The target was a Bacteroidota protein containing a resolvase/invertase-type recombinase catalytic domain. Its binding site comprised several strands, their adjoining loops and one face of a helix. The binder was a nanobody, and residues were numbered sequentially along each chain. All structures and binding effects described here were computational predictions rather than measurements.

Target sequence: MAINKYHQVGEIDNVRCSIVEQSIDSKRAEFLKSVLTLNGYEVVVAQKSDDAFDVGVTDLLFNIQMAIYGRYLKTKEGKVITPEEWKRMA

Starting nanobody: QVQLQESGGGLVQAGGSLRLSCAASGSIRSIYIFGWYRQAPGKEREQVAGIFSGGSTEYADSVKGRFTISRDNDTVYLQMNSLKPEDTAVYYCAASKTWRTKRSDYADYWGQGTQVTVSS

Computed backbone of the complex, before any changes:
Amino acid sequence: MAINKYHQVGEIDNVRCSIVEQSIDSKRAEFLKSVLTLNGYEVVVAQKSDDAFDVGVTDLLFNIQMAIYGRYLKTKEGKVITPEEWKRMA
Amino acid sequence: QVQLQESGGGLVQAGGSLRLSCAASGSIRSIYIFGWYRQAPGKEREQVAGIFSGGSTEYADSVKGRFTISRDNDTVYLQMNSLKPEDTAVYYCAASKTWRTKRSDYADYWGQGTQVTVSS
Repeated sequence: MAINKYHQVGEIDNVRCSIVEQSIDSKRAEFLKSVLTLNGYEVVVAQKSDDAFDVGVTDLLFNIQMAIYGRYLKTKEGKVITPEEWKRMA
Repeated sequence: QVQLQESGGGLVQAGGSLRLSCAASGSIRSIYIFGWYRQAPGKEREQVAGIFSGGSTEYADSVKGRFTISRDNDTVYLQMNSLKPEDTAVYYCAASKTWRTKRSDYADYWGQGTQVTVSS
């Protein structure tokens, strides 16, 4: 049963994941990879073409909206990533 | 549908250098990471170095400062300096469309390997 529109389970190159973002550019993908890895998630990144990347985590219960609004995600400096910062970091 | 061919292995004395090359062909535009792996007799295969499509690199602690991975178009290199007998292994070029946190021996495509032997 799908939980809500912000929780999507799928496959990234045959790896079953909670989908975080799809078809994003390299800078966005590196930001997501870095932040999610730092915060303890097992991250999967797949490059689909020169400038298209998919990012997921293997925690099938992961929900990005709950993580951001629940203030679970921090930068390497220890600052909580706000919803505004998450959207602006492209 | 990616083919990888290693070259440059051989016998070298401790303290010496070797440069491995990996020629990549096929559908390489979607490869996120190229890597060099090695497997010594009786040990598990381990990643030695990786280079991401954006140019960043990563290294195993045991080779930091001695080995350098680089890429020039379709060719990936591993410059190995200050070689030690412990570096003796079969070295494999590998490529993946996917990167995953804490994967020690995963890759979509592998070369056949090239032997590196470091004598004391």

At the outset, the nanobody's CDR3 loop ran alongside a target strand, with Lys97, Trp99 and Thr101 forming backbone hydrogen bonds to the target's Gln47, Val45 and Val43, respectively. In CDR1, Arg29 formed a salt bridge with the target's Asp50, while Tyr32 hydrogen-bonded to the target's Glu30 and Lys33 and rested against its Val45, Gln47 and Phe53. Each new design was made from, and compared with, the best so far, called the working design.

The first design changed Thr101 to Val, and its predicted affinity decreased. Besides pairing backbones with the target's Val43, the threonine had made a further hydrogen bond to that residue's backbone and lain against Glu42. The variant could not be placed reliably on the target. Valine has nearly the same shape but no hydroxyl, which suggested that this group mattered.

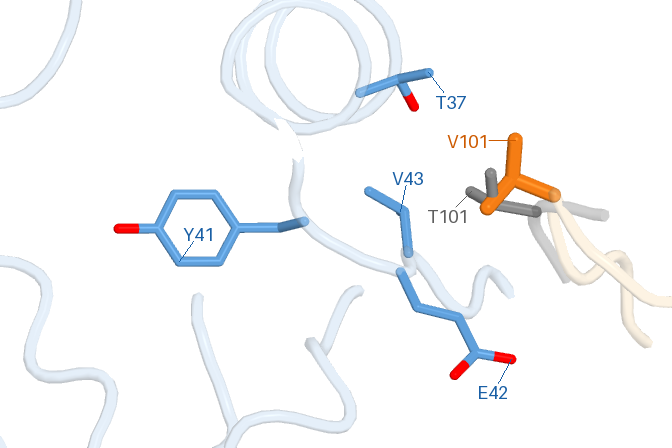
Thr101 to Val near the target's Thr37, Tyr41, Glu42 and Val43, with the old side chain gray, the new one orange and target residues blue. In every panel, a dashed line is a polar contact in that particular model; a bond that most other predictions lack is treated as absent in the text.

Against the working design, the combination of Arg29 to Ile, Ser30 to Thr and Thr101 to Phe likely lost on predicted binding. No dependable complex emerged. Ser30 had only grazed the target, but isoleucine could not replace the salt bridge to the target's Asp50, and phenylalanine lacked the hydroxyl of Thr101. Either loss could have contributed.

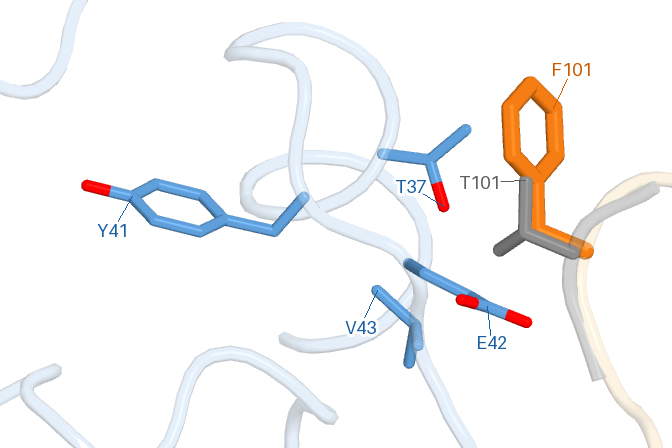
Thr101 to Phe beside the target's Thr37, Tyr41, Glu42 and Val43.

Were the binder to take on Arg100 to Asp, the expected result would be a large loss of binding. The arginine had lain across the target's Val15, Glu42 and Val44 and formed a salt bridge with Glu42. The variant's placement was uncertain, but aspartate would plausibly repel that glutamate and cover the valines poorly.

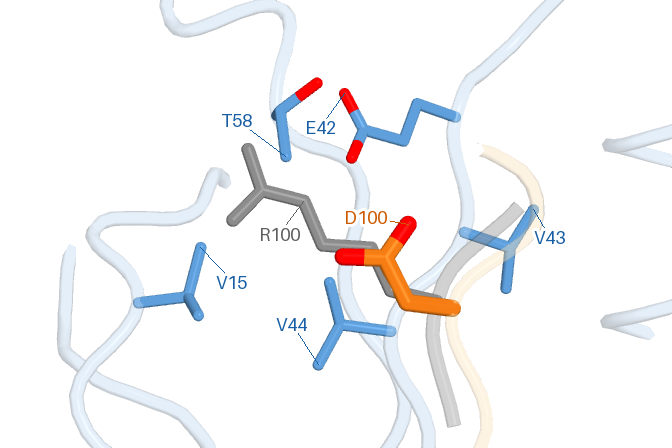
Arg100 to Asp near the target's Val15, Glu42 and Val44.

Bearing Ile31 to Ser in CDR1, the binder was predicted to bind much less strongly and had no well-defined position on the target. Ile31 had only brushed the target's Gln47, so contacts did not explain the effect. Its hydrophobic bulk may have supported the loop.

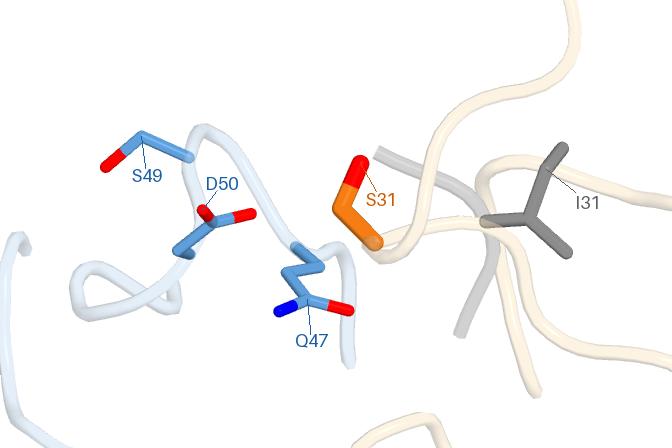
Ile31 to Ser near the target's Gln47, Ser49 and Asp50.

With Arg100 to Ile, the modelled binder appeared to bind more tightly. Isoleucine kept the contacts with the target's Val15, Glu42 and Val44, and the nanobody's Arg103 took over the salt bridge to Glu42. A branched hydrophobic side chain probably suited the two valines, while the charge pairing survived through a neighbor. This became the working design.

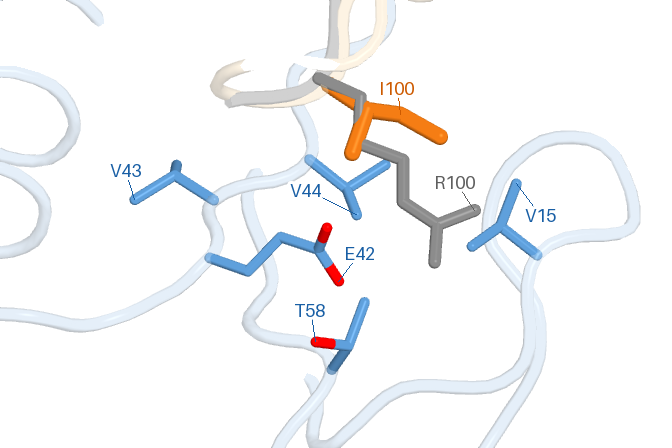
Arg100 to Ile beside the target's Val15, Glu42 and Val44.

The next design combined Ser30 to Arg, Ile33 to Leu and Ile100 to Arg, and its computed affinity fell. Arg30 leaned on the target's Lys48, while position 33 remained out of steady contact. Arg100 reclaimed the target's Glu42 from Arg103, and Tyr32 lost its hydrogen bond to the target's Lys33. Added packing by the nanobody's Thr98 and Trp99 evidently did not compensate. The result fitted a preference for Ile100 without isolating it.

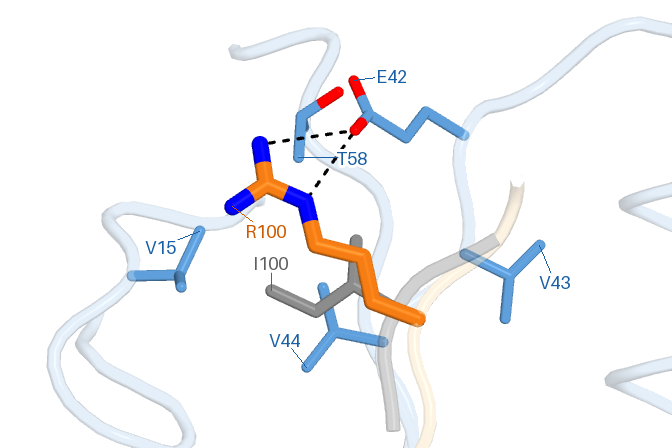
Ile100 to Arg beside the target's Val15, Glu42 and Val44.

Trp99 to Gln, Ile100 to Leu and Thr101 to Tyr together likely lost heavily to the working design in predicted binding. No credible arrangement of the two proteins was found. All three residues lay along the target strand, and the mutations removed both the ring that had rested on the target's Lys33 and the small hydroxyl-bearing side chain beside its Val43. Their separate effects were unknown.

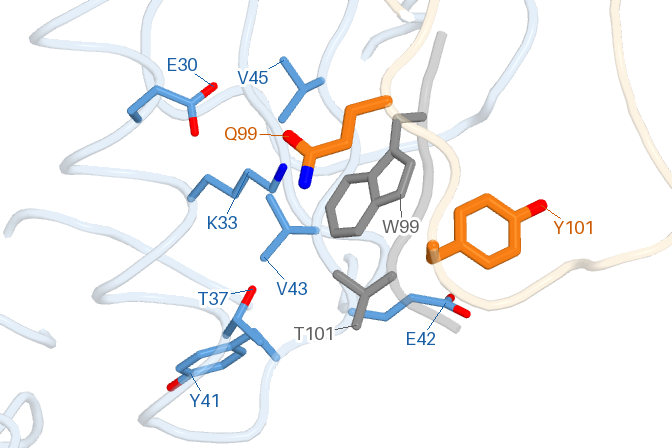
Trp99 to Gln and Thr101 to Tyr, overlaid on the earlier complex near the target's Lys33, Glu42, Val43 and Val45.

Were Tyr32 to Phe, Trp99 to Phe and Ile100 to Trp introduced together, predicted binding would drop sharply. The geometry of this complex was unresolved. Phe32 lacked the hydroxyl needed for side-chain hydrogen bonds to the target's Glu30 and Lys33, Phe99 offered a smaller ring, and Trp100 may have been too bulky over the target's valines.

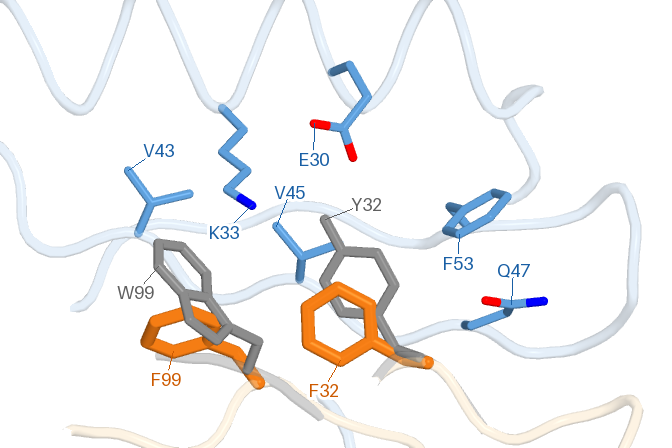
Tyr32 to Phe and Trp99 to Phe, overlaid on the earlier complex near the target's Glu30, Lys33, Val45 and Phe53.

Bearing Lys102 to Gly, the binder was expected to bind with about the same strength. Neither residue made lasting contact with the target, although the neighboring Thr101 gained packing against the target's Val43. The lysine seemed dispensable, but the mutation was not carried forward.

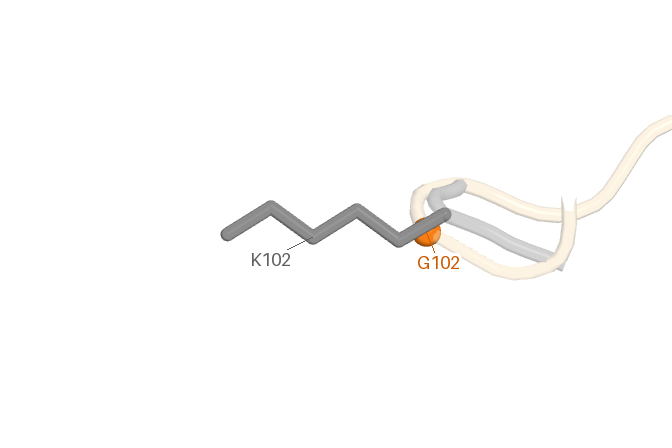
Lys102 to Gly, with no target residue close enough to be drawn.

With Lys97 to Asn, the binder appeared in the prediction to bind far less tightly. It shifted on the target, and position 97 lost its backbone pairing with the target's Gln47. The nanobody's Arg29 also lost its hydrogen bond to Gln47, and Tyr32 lost those to Glu30 and Lys33. Asparagine can make the same backbone bonds as lysine, so the effect was probably indirect, perhaps through loop conformation.

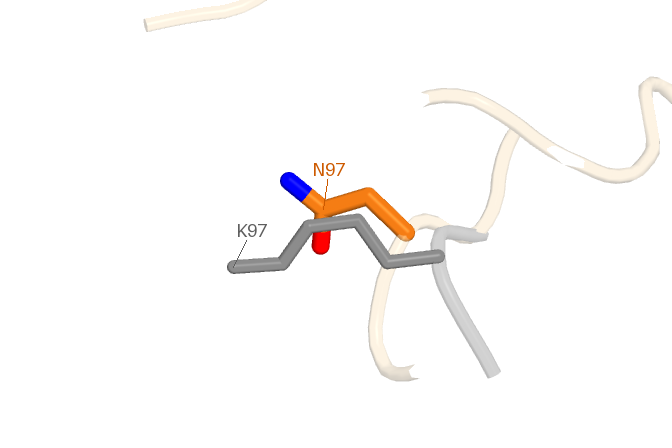
Lys97 to Asn, with the earlier binder superimposed on the new position and no target residue close enough to be drawn.

The design carrying Ser30 to Arg, Ser53 to Phe and Thr101 to Pro had a greatly decreased predicted affinity. The binder moved, and Arg30 engaged the target's Gln47 and Asp50. The new phenylalanine traded the serine's hydrogen bond to Gln47 for packing on the target's Ser26, Ala29, Glu30 and Phe53, while the nanobody's Gly54 and Ser56 bonded to Glu30. However, proline, which has neither an amide hydrogen nor a hydroxyl, lost the bonds to the target's Val43. Tyr32 also let go of the target's Lys33 and Val45, and Arg29 lost its bond to Gln47. The new contacts apparently could not replace the old ones.

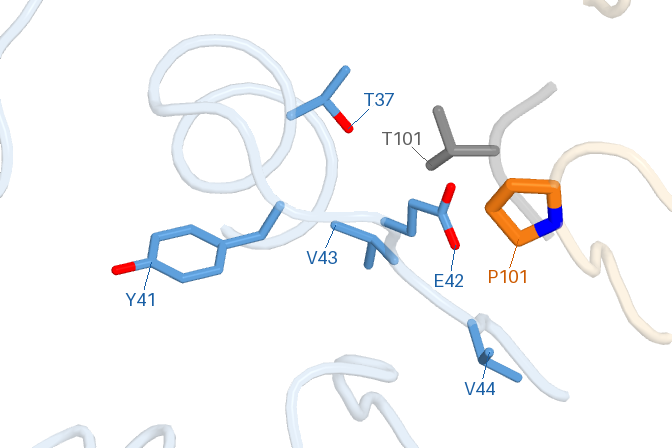
Thr101 to Pro beside the target's Thr37, Tyr41, Glu42 and Val43.

Against the working design, Gly54 to Leu, Lys97 to Asn and Asp105 to Asn together likely won on predicted binding. In CDR2, leucine reached the target's helix at Ser26 and Glu30, where glycine had made no steady contact. Position 105 stayed clear of the target, and Asn97 this time kept the backbone pairing with the target's Gln47. Since Asn97 alone had fared badly, its effect seemed to depend on one or both companions. All three mutations entered the working design.

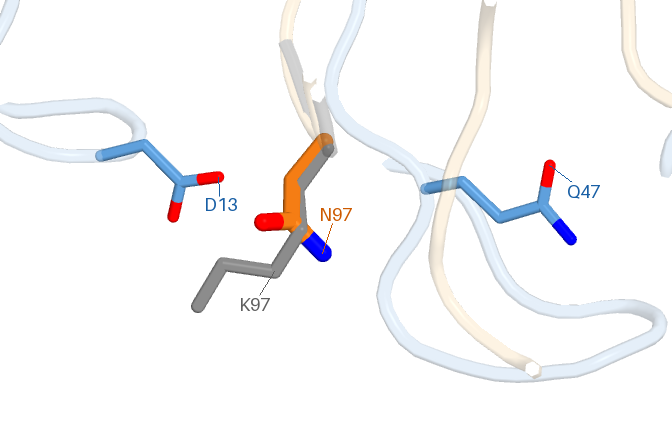
Lys97 to Asn near the target's Asp13 and Gln47.

Were the binder to adopt Tyr32 to Gln, Asn97 to Ser and Ile100 to Leu, a large loss of binding would be expected. No trustworthy complex was obtained. Glutamine can hydrogen-bond but lacks the ring that had rested on the target's Val45, Gln47 and Phe53, although the two CDR3 mutations could also have been responsible.

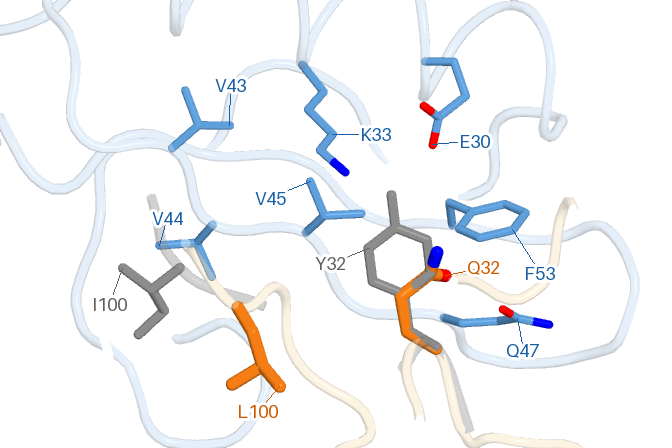
Tyr32 to Gln and Ile100 to Leu, overlaid on the earlier complex near the target's Glu30, Lys33, Val44, Val45 and Phe53.

Bearing Leu54 to Thr, the binder was predicted to bind more strongly. Threonine stayed against the target's Glu30 but no longer reached Ser26. The contacts alone did not explain the gain, though a smaller, polar side chain may have suited this polar patch of helix. The mutation was kept in the working design.

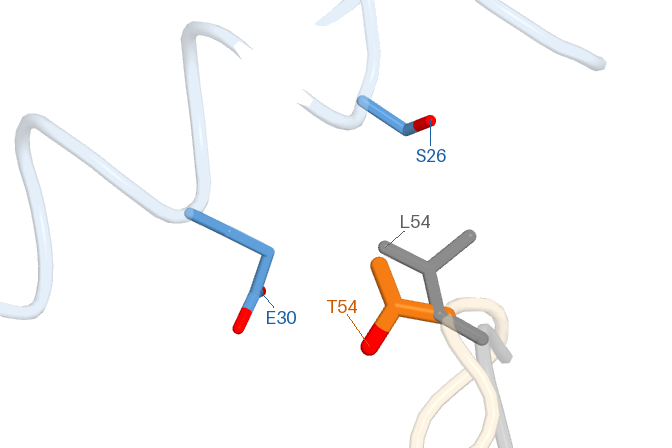
Leu54 to Thr beside the target's Ser26 and Glu30.

With Phe52 to Asp in CDR2, the modelled binder appeared to bind much less tightly, and its position was uncertain. Phe52 had made only slight contact with the target's Lys33. Aspartate might have paired with that lysine, but it also brought negative charge toward the target's Glu30 and removed a ring that may have supported the binder's loops.

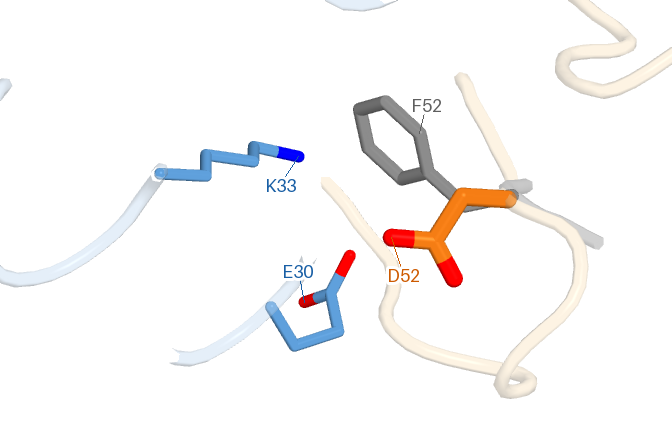
Phe52 to Asp, overlaid on the earlier complex near the target's Glu30 and Lys33.

For the variant with Ile31 to Phe, Tyr32 to Ser and Ser56 to Tyr, predicted affinity decreased steeply. It could not be positioned with any assurance. Ile31 and Ser56 had scarcely met the target, whereas Tyr32 had bridged its helix and strands. Serine was probably too short to do so, though that mutation was not tested alone.

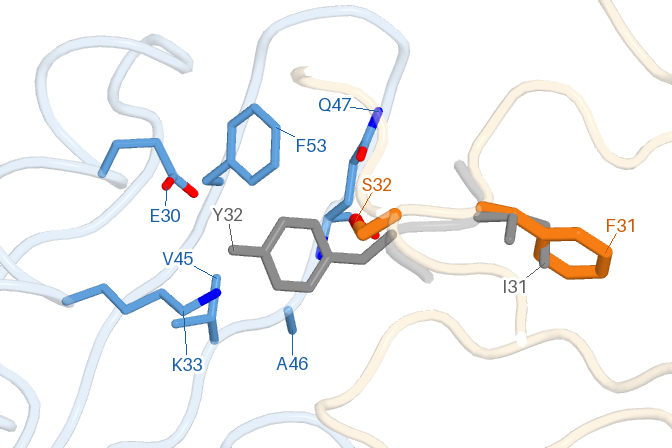
Tyr32 to Ser and Ile31 to Phe, overlaid on the earlier complex near the target's Glu30, Lys33, Val45, Gln47 and Phe53.

The best design overall differed from the start by Gly54 to Thr, Lys97 to Asn, Arg100 to Ile and Asp105 to Asn. Its predicted binding was far better than the starting nanobody's, and its interface was modelled with moderate confidence.

Final nanobody: QVQLQESGGGLVQAGGSLRLSCAASGSIRSIYIFGWYRQAPGKEREQVAGIFSTGSTEYADSVKGRFTISRDNDTVYLQMNSLKPEDTAVYYCAASNTWITKRSNYADYWGQGTQVTVSS

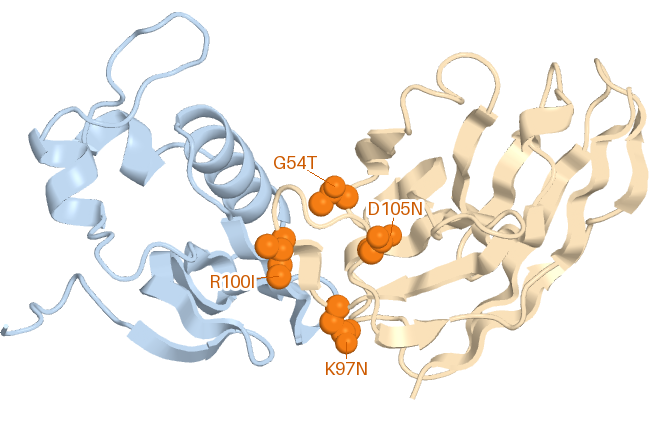
The final complex, with the target pale blue, the binder pale orange and the side chains that differ from the start shown as orange spheres.

The predictions favored a binder whose residues 97, 99 and 101 paired backbones with the target's Gln47, Val45 and Val43. Along that stretch, they favored threonine at 101 for its hydroxyl and isoleucine at 100 over the target's Val15 and Val44, with Arg103 meeting the target's Glu42. Threonine at 54 was preferred to leucine beside the target's Glu30. Tyr32, Trp99 and Arg29 supplied aromatic packing, hydrogen bonds and a salt bridge to the target's Asp50, and every design replacing one of them fared worse, though always with other mutations present. The predictions argued against aspartate at 52 or 100, serine at 31, loss of the hydroxyl at 101, and asparagine at 97 without the accompanying mutations.